A protein surface that mixes amides and charged groups with exposed hydrophobic side chains poses a double problem: a binder must cover the nonpolar atoms while replacing the hydrogen bonds that buried polar groups would otherwise make with water. Here that surface belongs to a bacterial helix-turn-helix domain-containing protein, and the binder is a 123-residue nanobody.

Target sequence: ELMSIGYKLKYYRKNNMLSQSELSKMTGIAQTTISDLEKDKYMPKVDTLCKLAQALDVDILKIIQEGGIYE

Starting nanobody: DVQLVESGGGLVQPGGSLRLSCAASGFTFSTVNSGWFRQAPGKEREFIGGIRYRRGSTYYAVSVKGRFTISRDNSKNTLYLQMNSLRPEDTAVYYCAAKIPDSPGSYLYEIYWGQGTLVTVSS

Folding the sequences together gives this model.
């Protein structure tokens, strides 16, 4: 099953029980950027993805690779 | 039947410390992500921090990082929140929470909450 980057970001954020606002505070990434990325409005920059993946304790490859949710 | 019961709240002076406990039944903390939230009067429930079951790594809201520590005792199936350097703005009802999948391996889940324990920080 194919899932978008935005879907995966939202999944991992909720898996950590974090709101977009709290993830924003933890990473320094604007909440609106997180919201836009979760809606797949554009492809995130590598730096942005690295910060998000680190905060969510998930391998960045699990976010960007094709397919479903991996653990 | 899933149940979470918080304890250890009370009245403490600014700068003081408290340790909250959350006893669980119906699941084990070693198999699910869990954490702590709080709700002050008239405010929305606020994330405090969490612990990931796979690695045991902890993470915290900016407002409490460095002052609060989450730990887990698997033998007692209990989650702890050690609160140090308490401030009046930490006054709230504190809730334990667990993210429990609908079935093993499922991506569908529910978050279960305890009933809360009141912490009051006042001189």
């Amino acid at each position: 099953e194919l899932m978008s980057i935005g879907y995966k970001l939202k999944y991992y954020r909720k898996n950590n029980m974090l709101s977009q606002s709290e993830l924003s505070k933890m990473t320094g990434i604007a909440q609106t950027t997180i919201s836009d990325l979760e809606k797949d409005k554009y492809m995130p920059k590598v730096d942005t993805l690295c910060k998000l993946a680190q905060a969510l304790d998930v391998d960045i490859l699990k976010i960007i690779q094709e397919g479903g949710i991996y653990e | 039947d899933v149940q979470l019961v918080e304890s250890g709240g009370g009245l403490v002076q600014p700068g003081g410390s408290l340790r909250l406990s959350c006893a669980a039944s119906g699941f084990t903390f070693s198999t699910v992500n869990s954490g702590w939230f709080r709700q002050a009067p008239g405010k929305e429930r606020e994330f405090i921090g969490g612990i990931r079951y796979r690695r045991g790594s902890t993470y915290y809201a900016v407002s409490v990082k460095g002052r609060f520590t989450i730990s887990r005792d698997n033998s007692k199936n209990t989650l702890y929140l050690q609160m140090n350097s308490l401030r009046p703005e930490d006054t709230a009802v504190y809730y334990c929470a667990a993210k429990i999948p609908d079935s093993p391996g499922s991506y569908l889940y529910e978050i279960y909450w305890g009933q809360g324990t009141l912490v009051t920080v006042s001189s």

All structures and binding effects are computed and would need confirming by experiment. Numbering is sequential along each chain, not by an antibody scheme. Every substitution is made in the parent, the best nanobody so far.

Changing tyrosine 53 to phenylalanine, serine 57 to glycine, tyrosine 59 to leucine and isoleucine 111 to valine is predicted to impair binding severely. In the parent's CDR2 loop, Ser57 hydrogen-bonds to target Asp57, while Tyr59 bonds to the backbone of target Asn16 and lies against Leu18 and Met26. Both hydroxyls disappear, which may explain the loss, although the variant cannot be placed reliably.

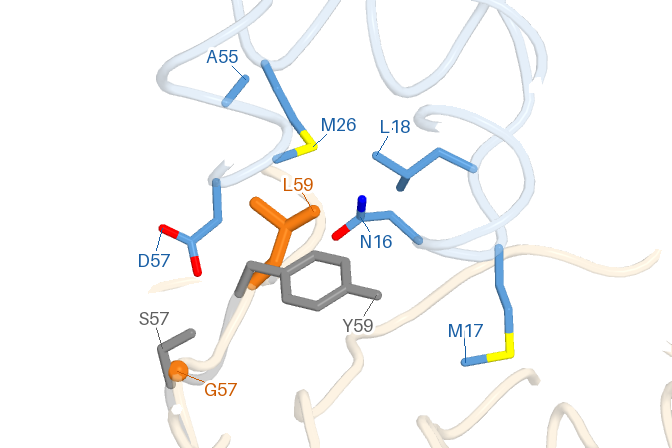
Tyrosine 59 to leucine and serine 57 to glycine on the parent's pose, with old side chains gray, new ones orange and target residues, including Asn16 and Asp57, blue. The close-ups each come from a single predicted structure, whose polar contacts are dashed; the discussion ignores those that don't recur across predictions.

Modelling says that arginine 52 to glutamine, tyrosine 59 to leucine and lysine 99 to serine greatly weaken the interface. Binder Arg52 normally forms a salt bridge with target Asp57 and hydrogen-bonds to Asn16 and the Ala55 backbone. Glutamine, shorter and neutral, probably cannot do all this.

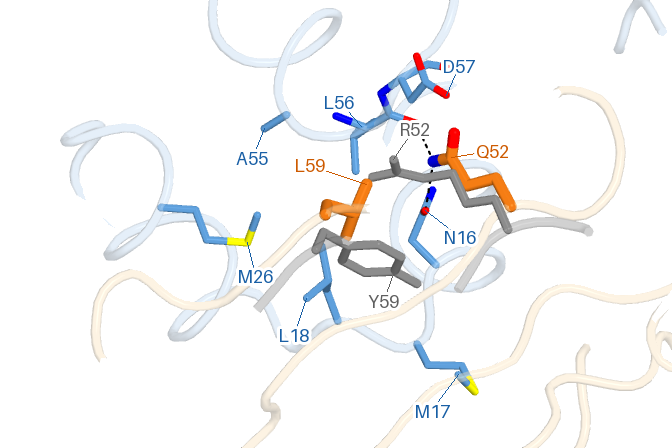
Arginine 52 to glutamine and tyrosine 59 to leucine, near target Asn16, Ala55 and Asp57.

Tyrosine 59 to histidine, lysine 99 to aspartate and tyrosine 107 to alanine are together computed to be highly unfavorable for binding. The parent's Lys99, in CDR3, hydrogen-bonds to target Asn15. Aspartate reverses its charge and shortens its reach, while histidine may fall short of the target's Asn16 backbone.

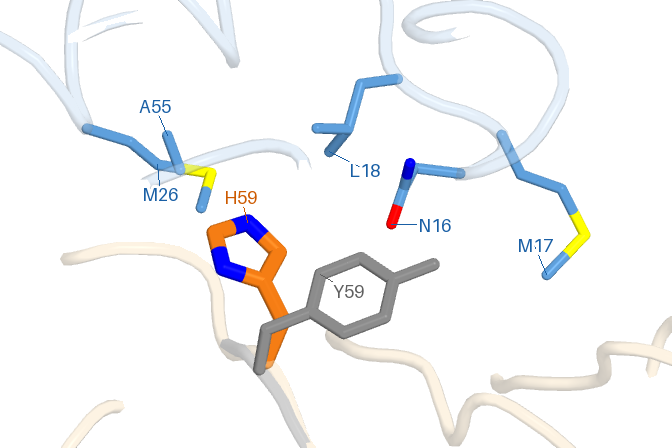
Tyrosine 59 to histidine, overlaid near target Asn16, Leu18 and Met26.

For the binder carrying arginine 52 to tyrosine, tyrosine 53 to glycine, arginine 55 to tyrosine and tyrosine 107 to alanine, predicted association is disfavored relative to the parent. Both arginines pair with target Asp57, and neutral rings cannot replace those salt bridges.

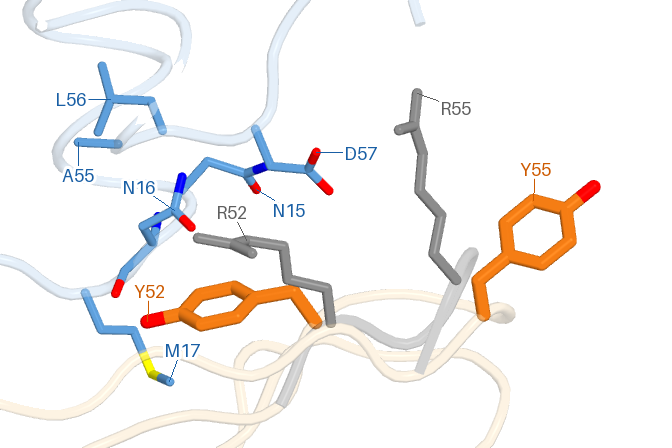
Arginines 52 and 55 to tyrosine, overlaid near target Asn16 and Asp57.

Combining asparagine 33 to proline, glycine 35 to histidine and tyrosine 109 to alanine is expected to impair binding sharply. Asn33, in CDR1, hydrogen-bonds to the backbone of target Asn15, whereas proline has no donor. Histidine may also crowd target Met17.

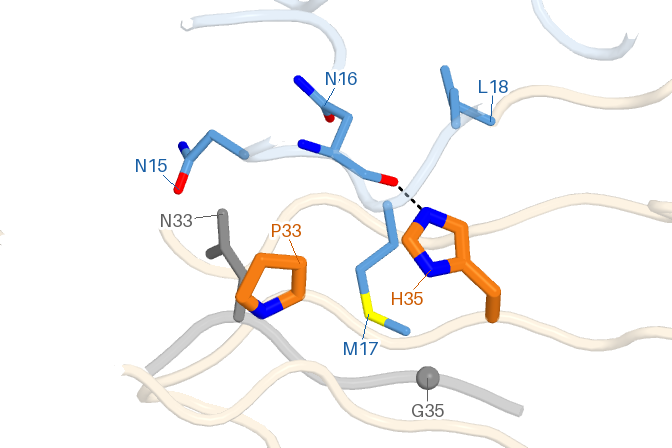
Glycine 35 to histidine and asparagine 33 to proline, beside target Asn15 and Met17.

In the model, arginine 52 to glycine, tyrosine 59 to asparagine, tyrosine 107 to arginine and tyrosine 109 to phenylalanine leave a much weaker interface. A plausible cause is the removal of both CDR2 side chains that bond to target Asn16.

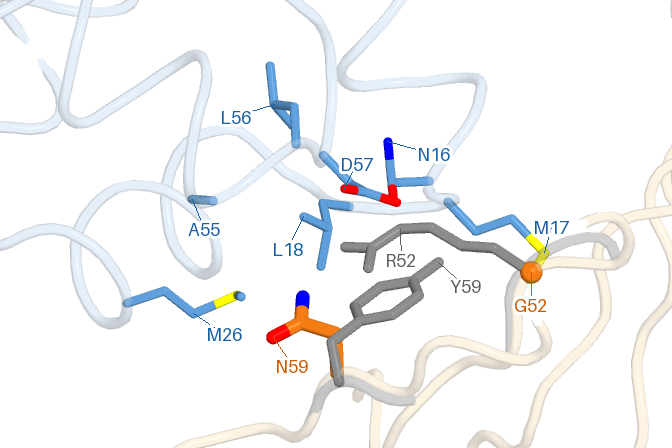
Tyrosine 59 to asparagine and arginine 52 to glycine, overlaid near target Asn16 and Asp57.

Arginine 52 to asparagine, lysine 99 to alanine and tyrosine 109 to leucine are jointly predicted to be very unfavorable. The parent's links from Arg52 to target Asp57 and from Lys99 to target Asn15 are presumably broken, but this variant cannot apportion the cost.

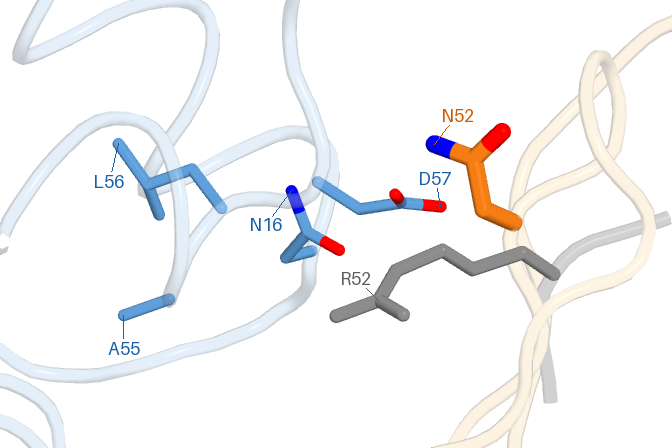
Arginine 52 to asparagine, beside target Asn16, Ala55 and Asp57.

With arginine 52 to serine, arginine 55 to phenylalanine, lysine 99 to valine and tyrosine 109 to leucine, modelled association is strongly disfavored. Target Asp57 loses both cationic partners, and the new hydrophobic groups apparently fail to compensate.

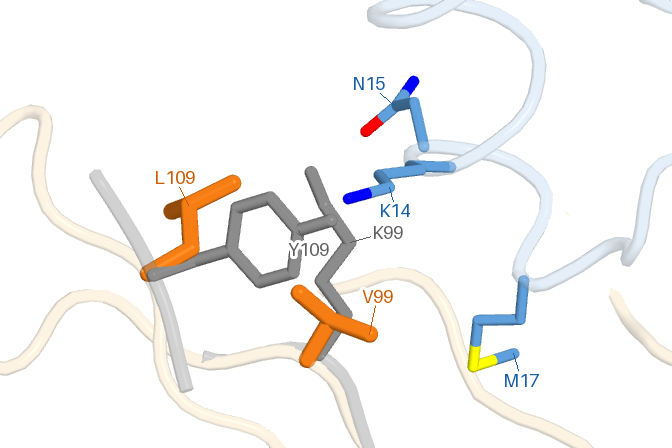
Lysine 99 to valine and tyrosine 109 to leucine, overlaid near target Lys14, Asn15 and Met17.

Changing asparagine 33 to aspartate, arginine 54 to threonine, tyrosine 59 to threonine and lysine 99 to leucine greatly impairs predicted binding. Threonine cannot reproduce the salt bridge from binder Arg54 to target Glu71, and the other substitutions disturb donors serving target Asn15 and Asn16.

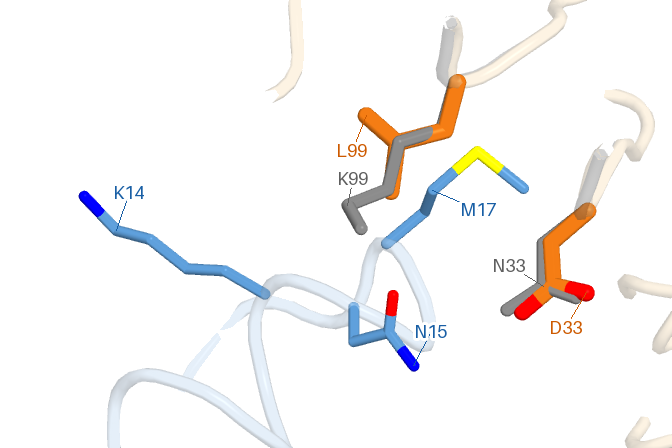
Lysine 99 to leucine and asparagine 33 to aspartate, overlaid near target Asn15 and Met17.

The model indicates that arginine 55 to lysine, lysine 99 to alanine and tyrosine 107 to phenylalanine greatly strengthen the interface, so this variant becomes the parent. Lys55 keeps the salt bridge to target Asp57. Ala99 gives up the hydrogen bond to target Asn15 but rests against Met17, and Phe107 meets target Ile69, whereas the tyrosine only grazes target Tyr7 and Tyr11.

Nearby, binder Tyr109 settles onto target Asn15 and binder Ile111 onto target Met17, while binder Tyr59 gains a hydrogen bond to target Asn16. Removing a long, charged lysine may let CDR3 fit more closely, though no substitution is tested alone.

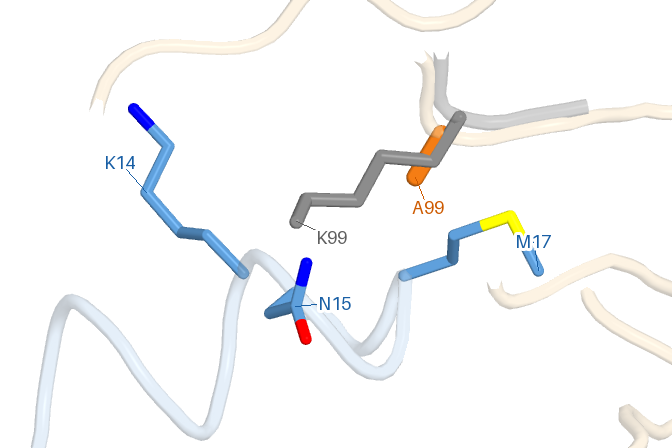
Lysine 99 to alanine, beside target Lys14, Asn15 and Met17.

Asparagine 33 to aspartate, arginine 52 to histidine, tyrosine 53 to leucine and tyrosine 109 to phenylalanine are computed to be highly unfavorable as a set. The parent's Asn33 bonds to both backbone and side chain of target Asn15. Aspartate lacks its amide donor, and the mostly neutral histidine is probably a poor partner for target Asp57.

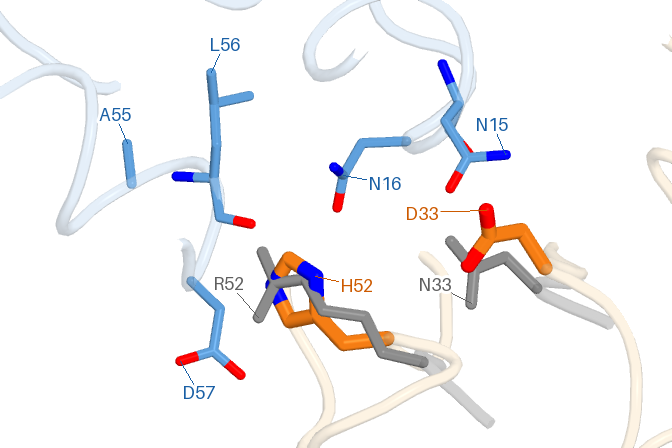
Arginine 52 to histidine and asparagine 33 to aspartate, overlaid near target Asn15 and Asp57.

For the binder carrying lysine 55 to arginine, tyrosine 59 to arginine, phenylalanine 107 to tyrosine and tyrosine 109 to leucine, predicted association is favored over the parent. This becomes the new parent, retaining Ala99 while positions 55 and 107 revert.

Arg59 takes over the hydrogen bonds to target Asn16 and the Ala55 backbone from binder Arg52, which keeps its salt bridge, while binder Arg55 has no stable contact. Tyr107 spreads across target Met3, Tyr7, Tyr11 and Ile69, and Leu109 preserves packing against target Tyr11, Lys14 and Asn15. Framework residues Glu44 and Arg45 gain salt bridges to target Lys25 and Glu22, respectively. The benefit thus seems to come from a rearrangement across the interface.

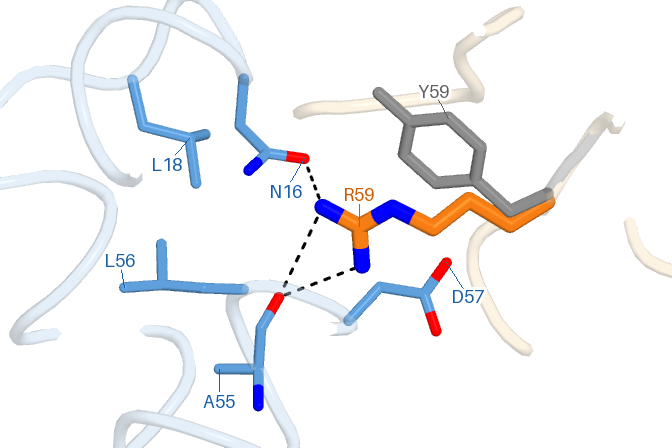
Tyrosine 59 to arginine, with the old binder laid onto the new pose, near target Asn16, Ala55 and Asp57.

Introducing arginine 52 to tyrosine, arginine 54 to asparagine and isoleucine 111 to leucine is expected to impair binding severely. Positive charge vanishes beside target Asp57 and Glu71, and leucine's different branching may fit target Lys14 and Met17 less well.

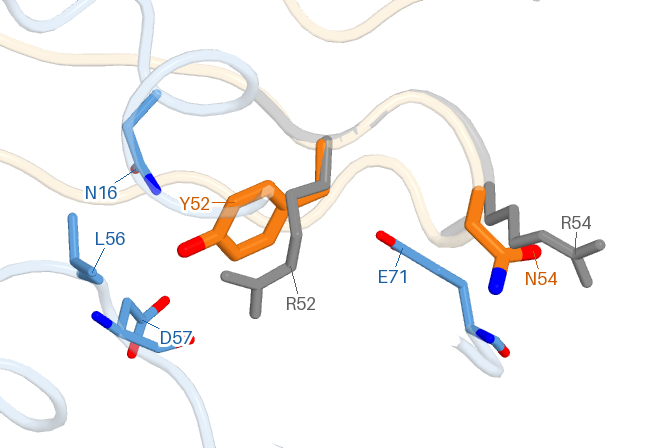
Arginine 52 to tyrosine and arginine 54 to asparagine, overlaid near target Asp57 and Glu71.

According to the model, arginine 52 to lysine, arginine 59 to tyrosine, alanine 98 to tyrosine and leucine 109 to glutamine weaken the interface greatly. Lysine preserves charge, but both guanidinium groups contacting target Asp57 are gone, and polar glutamine may be less suited than leucine to covering target Tyr11.

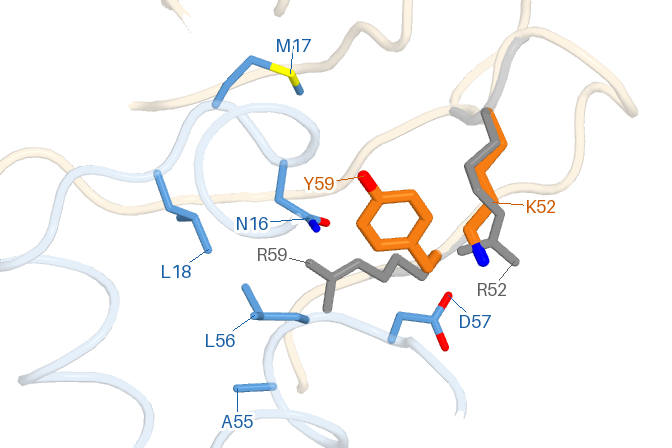
Arginine 59 to tyrosine and arginine 52 to lysine, overlaid near target Asn16 and Asp57.

Arginine 52 to asparagine, tyrosine 107 to valine and leucine 109 to isoleucine are together very unfavorable for predicted binding. Asn52 scarcely reaches target Asp57, although binder Arg55 picks up the salt bridge. Val107 touches the same residues as tyrosine, but Ile109 loses target Asn15, and packing elsewhere loosens around target Lys14, Met17 and Leu18. A replacement ion pair apparently cannot offset these changes.

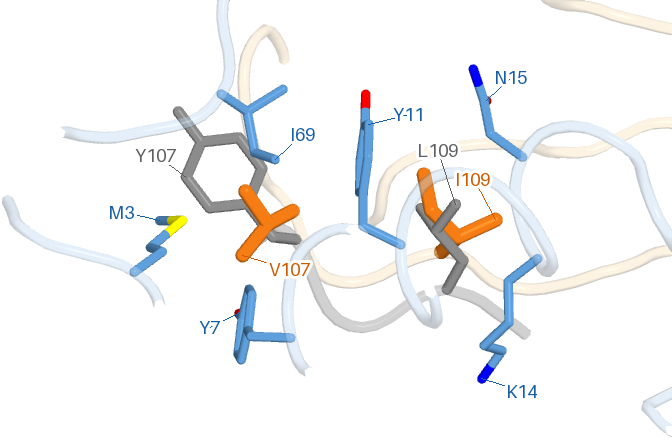
Tyrosine 107 to valine and leucine 109 to isoleucine, beside target Tyr7, Tyr11, Lys14 and Asn15.

With alanine 97 to tryptophan, alanine 99 to tyrosine and leucine 109 to tryptophan, computed association is strongly disfavored. Both alanines already touch target Met17, so large rings probably have no room.

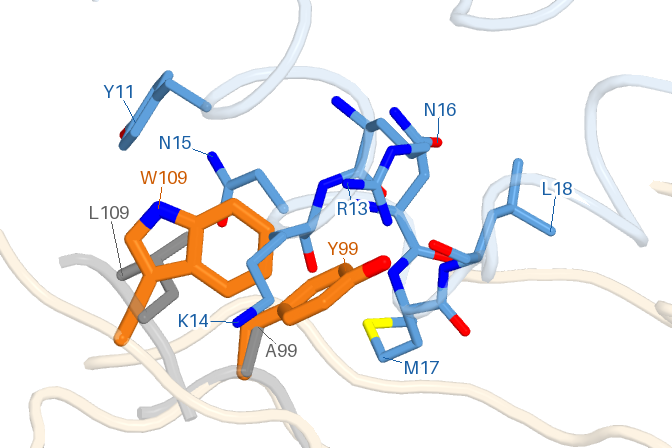
Leucine 109 to tryptophan and alanine 99 to tyrosine, overlaid near target Tyr11, Asn15 and Met17.

Changing serine 34 to phenylalanine, alanine 97 to leucine and leucine 109 to glycine sharply impairs predicted binding. Glycine leaves no side chain to cover target Tyr11, Lys14 and Asn15, while the larger residues may crowd target Met17.

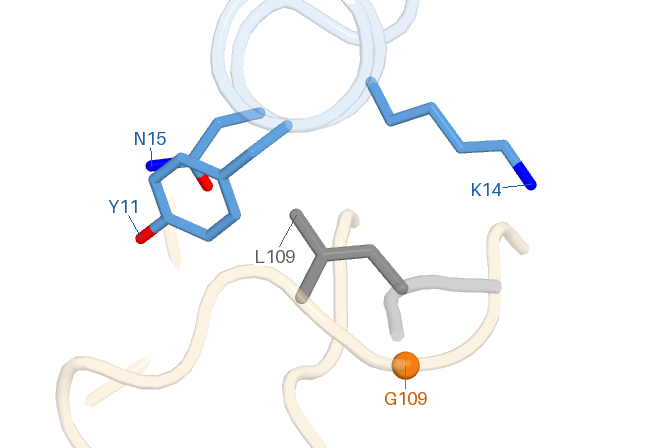
Leucine 109 to glycine, overlaid near target Tyr11, Lys14 and Asn15.

Modelling says that asparagine 33 to glutamine, glycine 35 to methionine, arginine 52 to lysine and arginine 54 to tyrosine give a far weaker interface. Even the conservative substitutions alter geometry, perhaps misaligning bonds to the target's Asn15 backbone and Asp57, but there is no dependable structure to check.

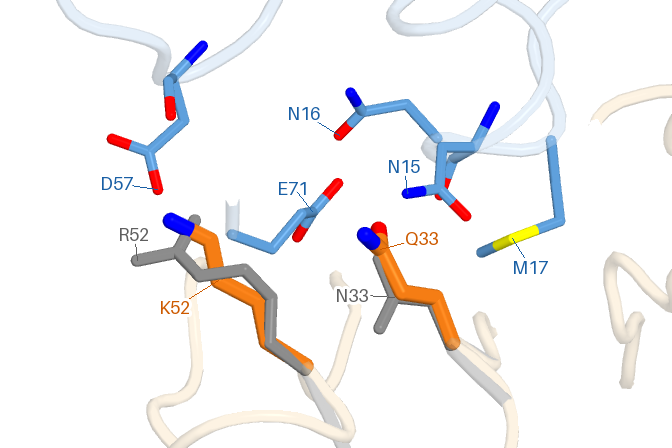
Asparagine 33 to glutamine and arginine 52 to lysine, overlaid near target Asn15 and Asp57.

Asparagine 33 to threonine, arginine 52 to histidine, alanine 98 to tryptophan and tyrosine 107 to phenylalanine are collectively predicted to be highly unfavorable. Phe107 appears in an earlier improved variant, so likelier causes are lost bonds to target Asn15 and Asp57, or added bulk near target Met17.

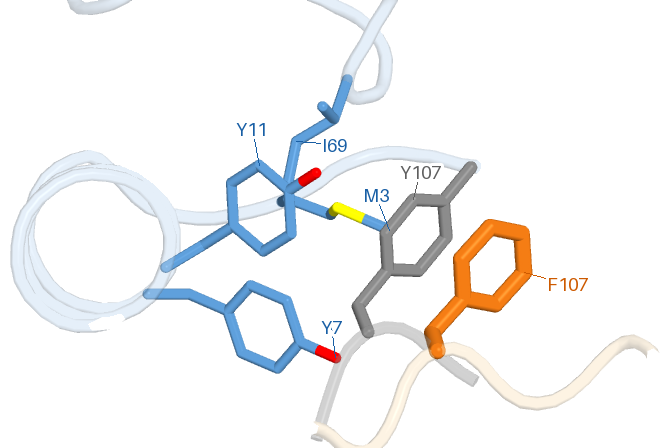
Tyrosine 107 to phenylalanine, overlaid near target Met3, Tyr7, Tyr11 and Ile69.

The best design overall carries three substitutions relative to the start: tyrosine 59 to arginine, lysine 99 to alanine and tyrosine 109 to leucine. It is predicted to bind far better than the starting nanobody, with moderate confidence in the modelled interface.

Final sequence: DVQLVESGGGLVQPGGSLRLSCAASGFTFSTVNSGWFRQAPGKEREFIGGIRYRRGSTRYAVSVKGRFTISRDNSKNTLYLQMNSLRPEDTAVYYCAAAIPDSPGSYLLEIYWGQGTLVTVSS

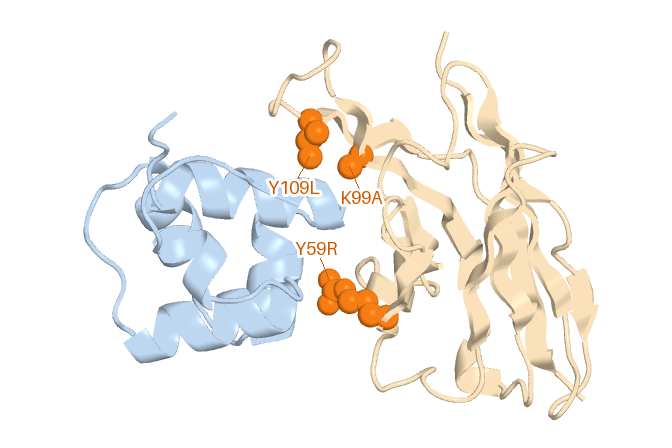
The final complex, with target pale blue, binder pale orange and side chains that differ from the start as orange spheres.

The predictions favor a binder that combines positive charge near target Asp57 with close packing around target Met17. On the polar side, binder Arg52 supplies the salt bridge, Arg59 bonds to target Asn16 and the Ala55 backbone, and binder Asn33 engages the backbone of target Asn15. Framework Glu44 and Arg45 complement the charges of a neighboring target helix.

Around target Met17, the favored binder has small side chains at 97 and 99, accompanied by Phe37 and Ile111. Leucine at 109 and an aromatic ring at 107 cover the patch around target Tyr11 and Ile69. The predictions argue against replacing Arg52 or Asn33, adding bulk at 35 or 97 to 99, and stripping the side chain from 109. Because every variant combines substitutions, each of these preferences remains an inference.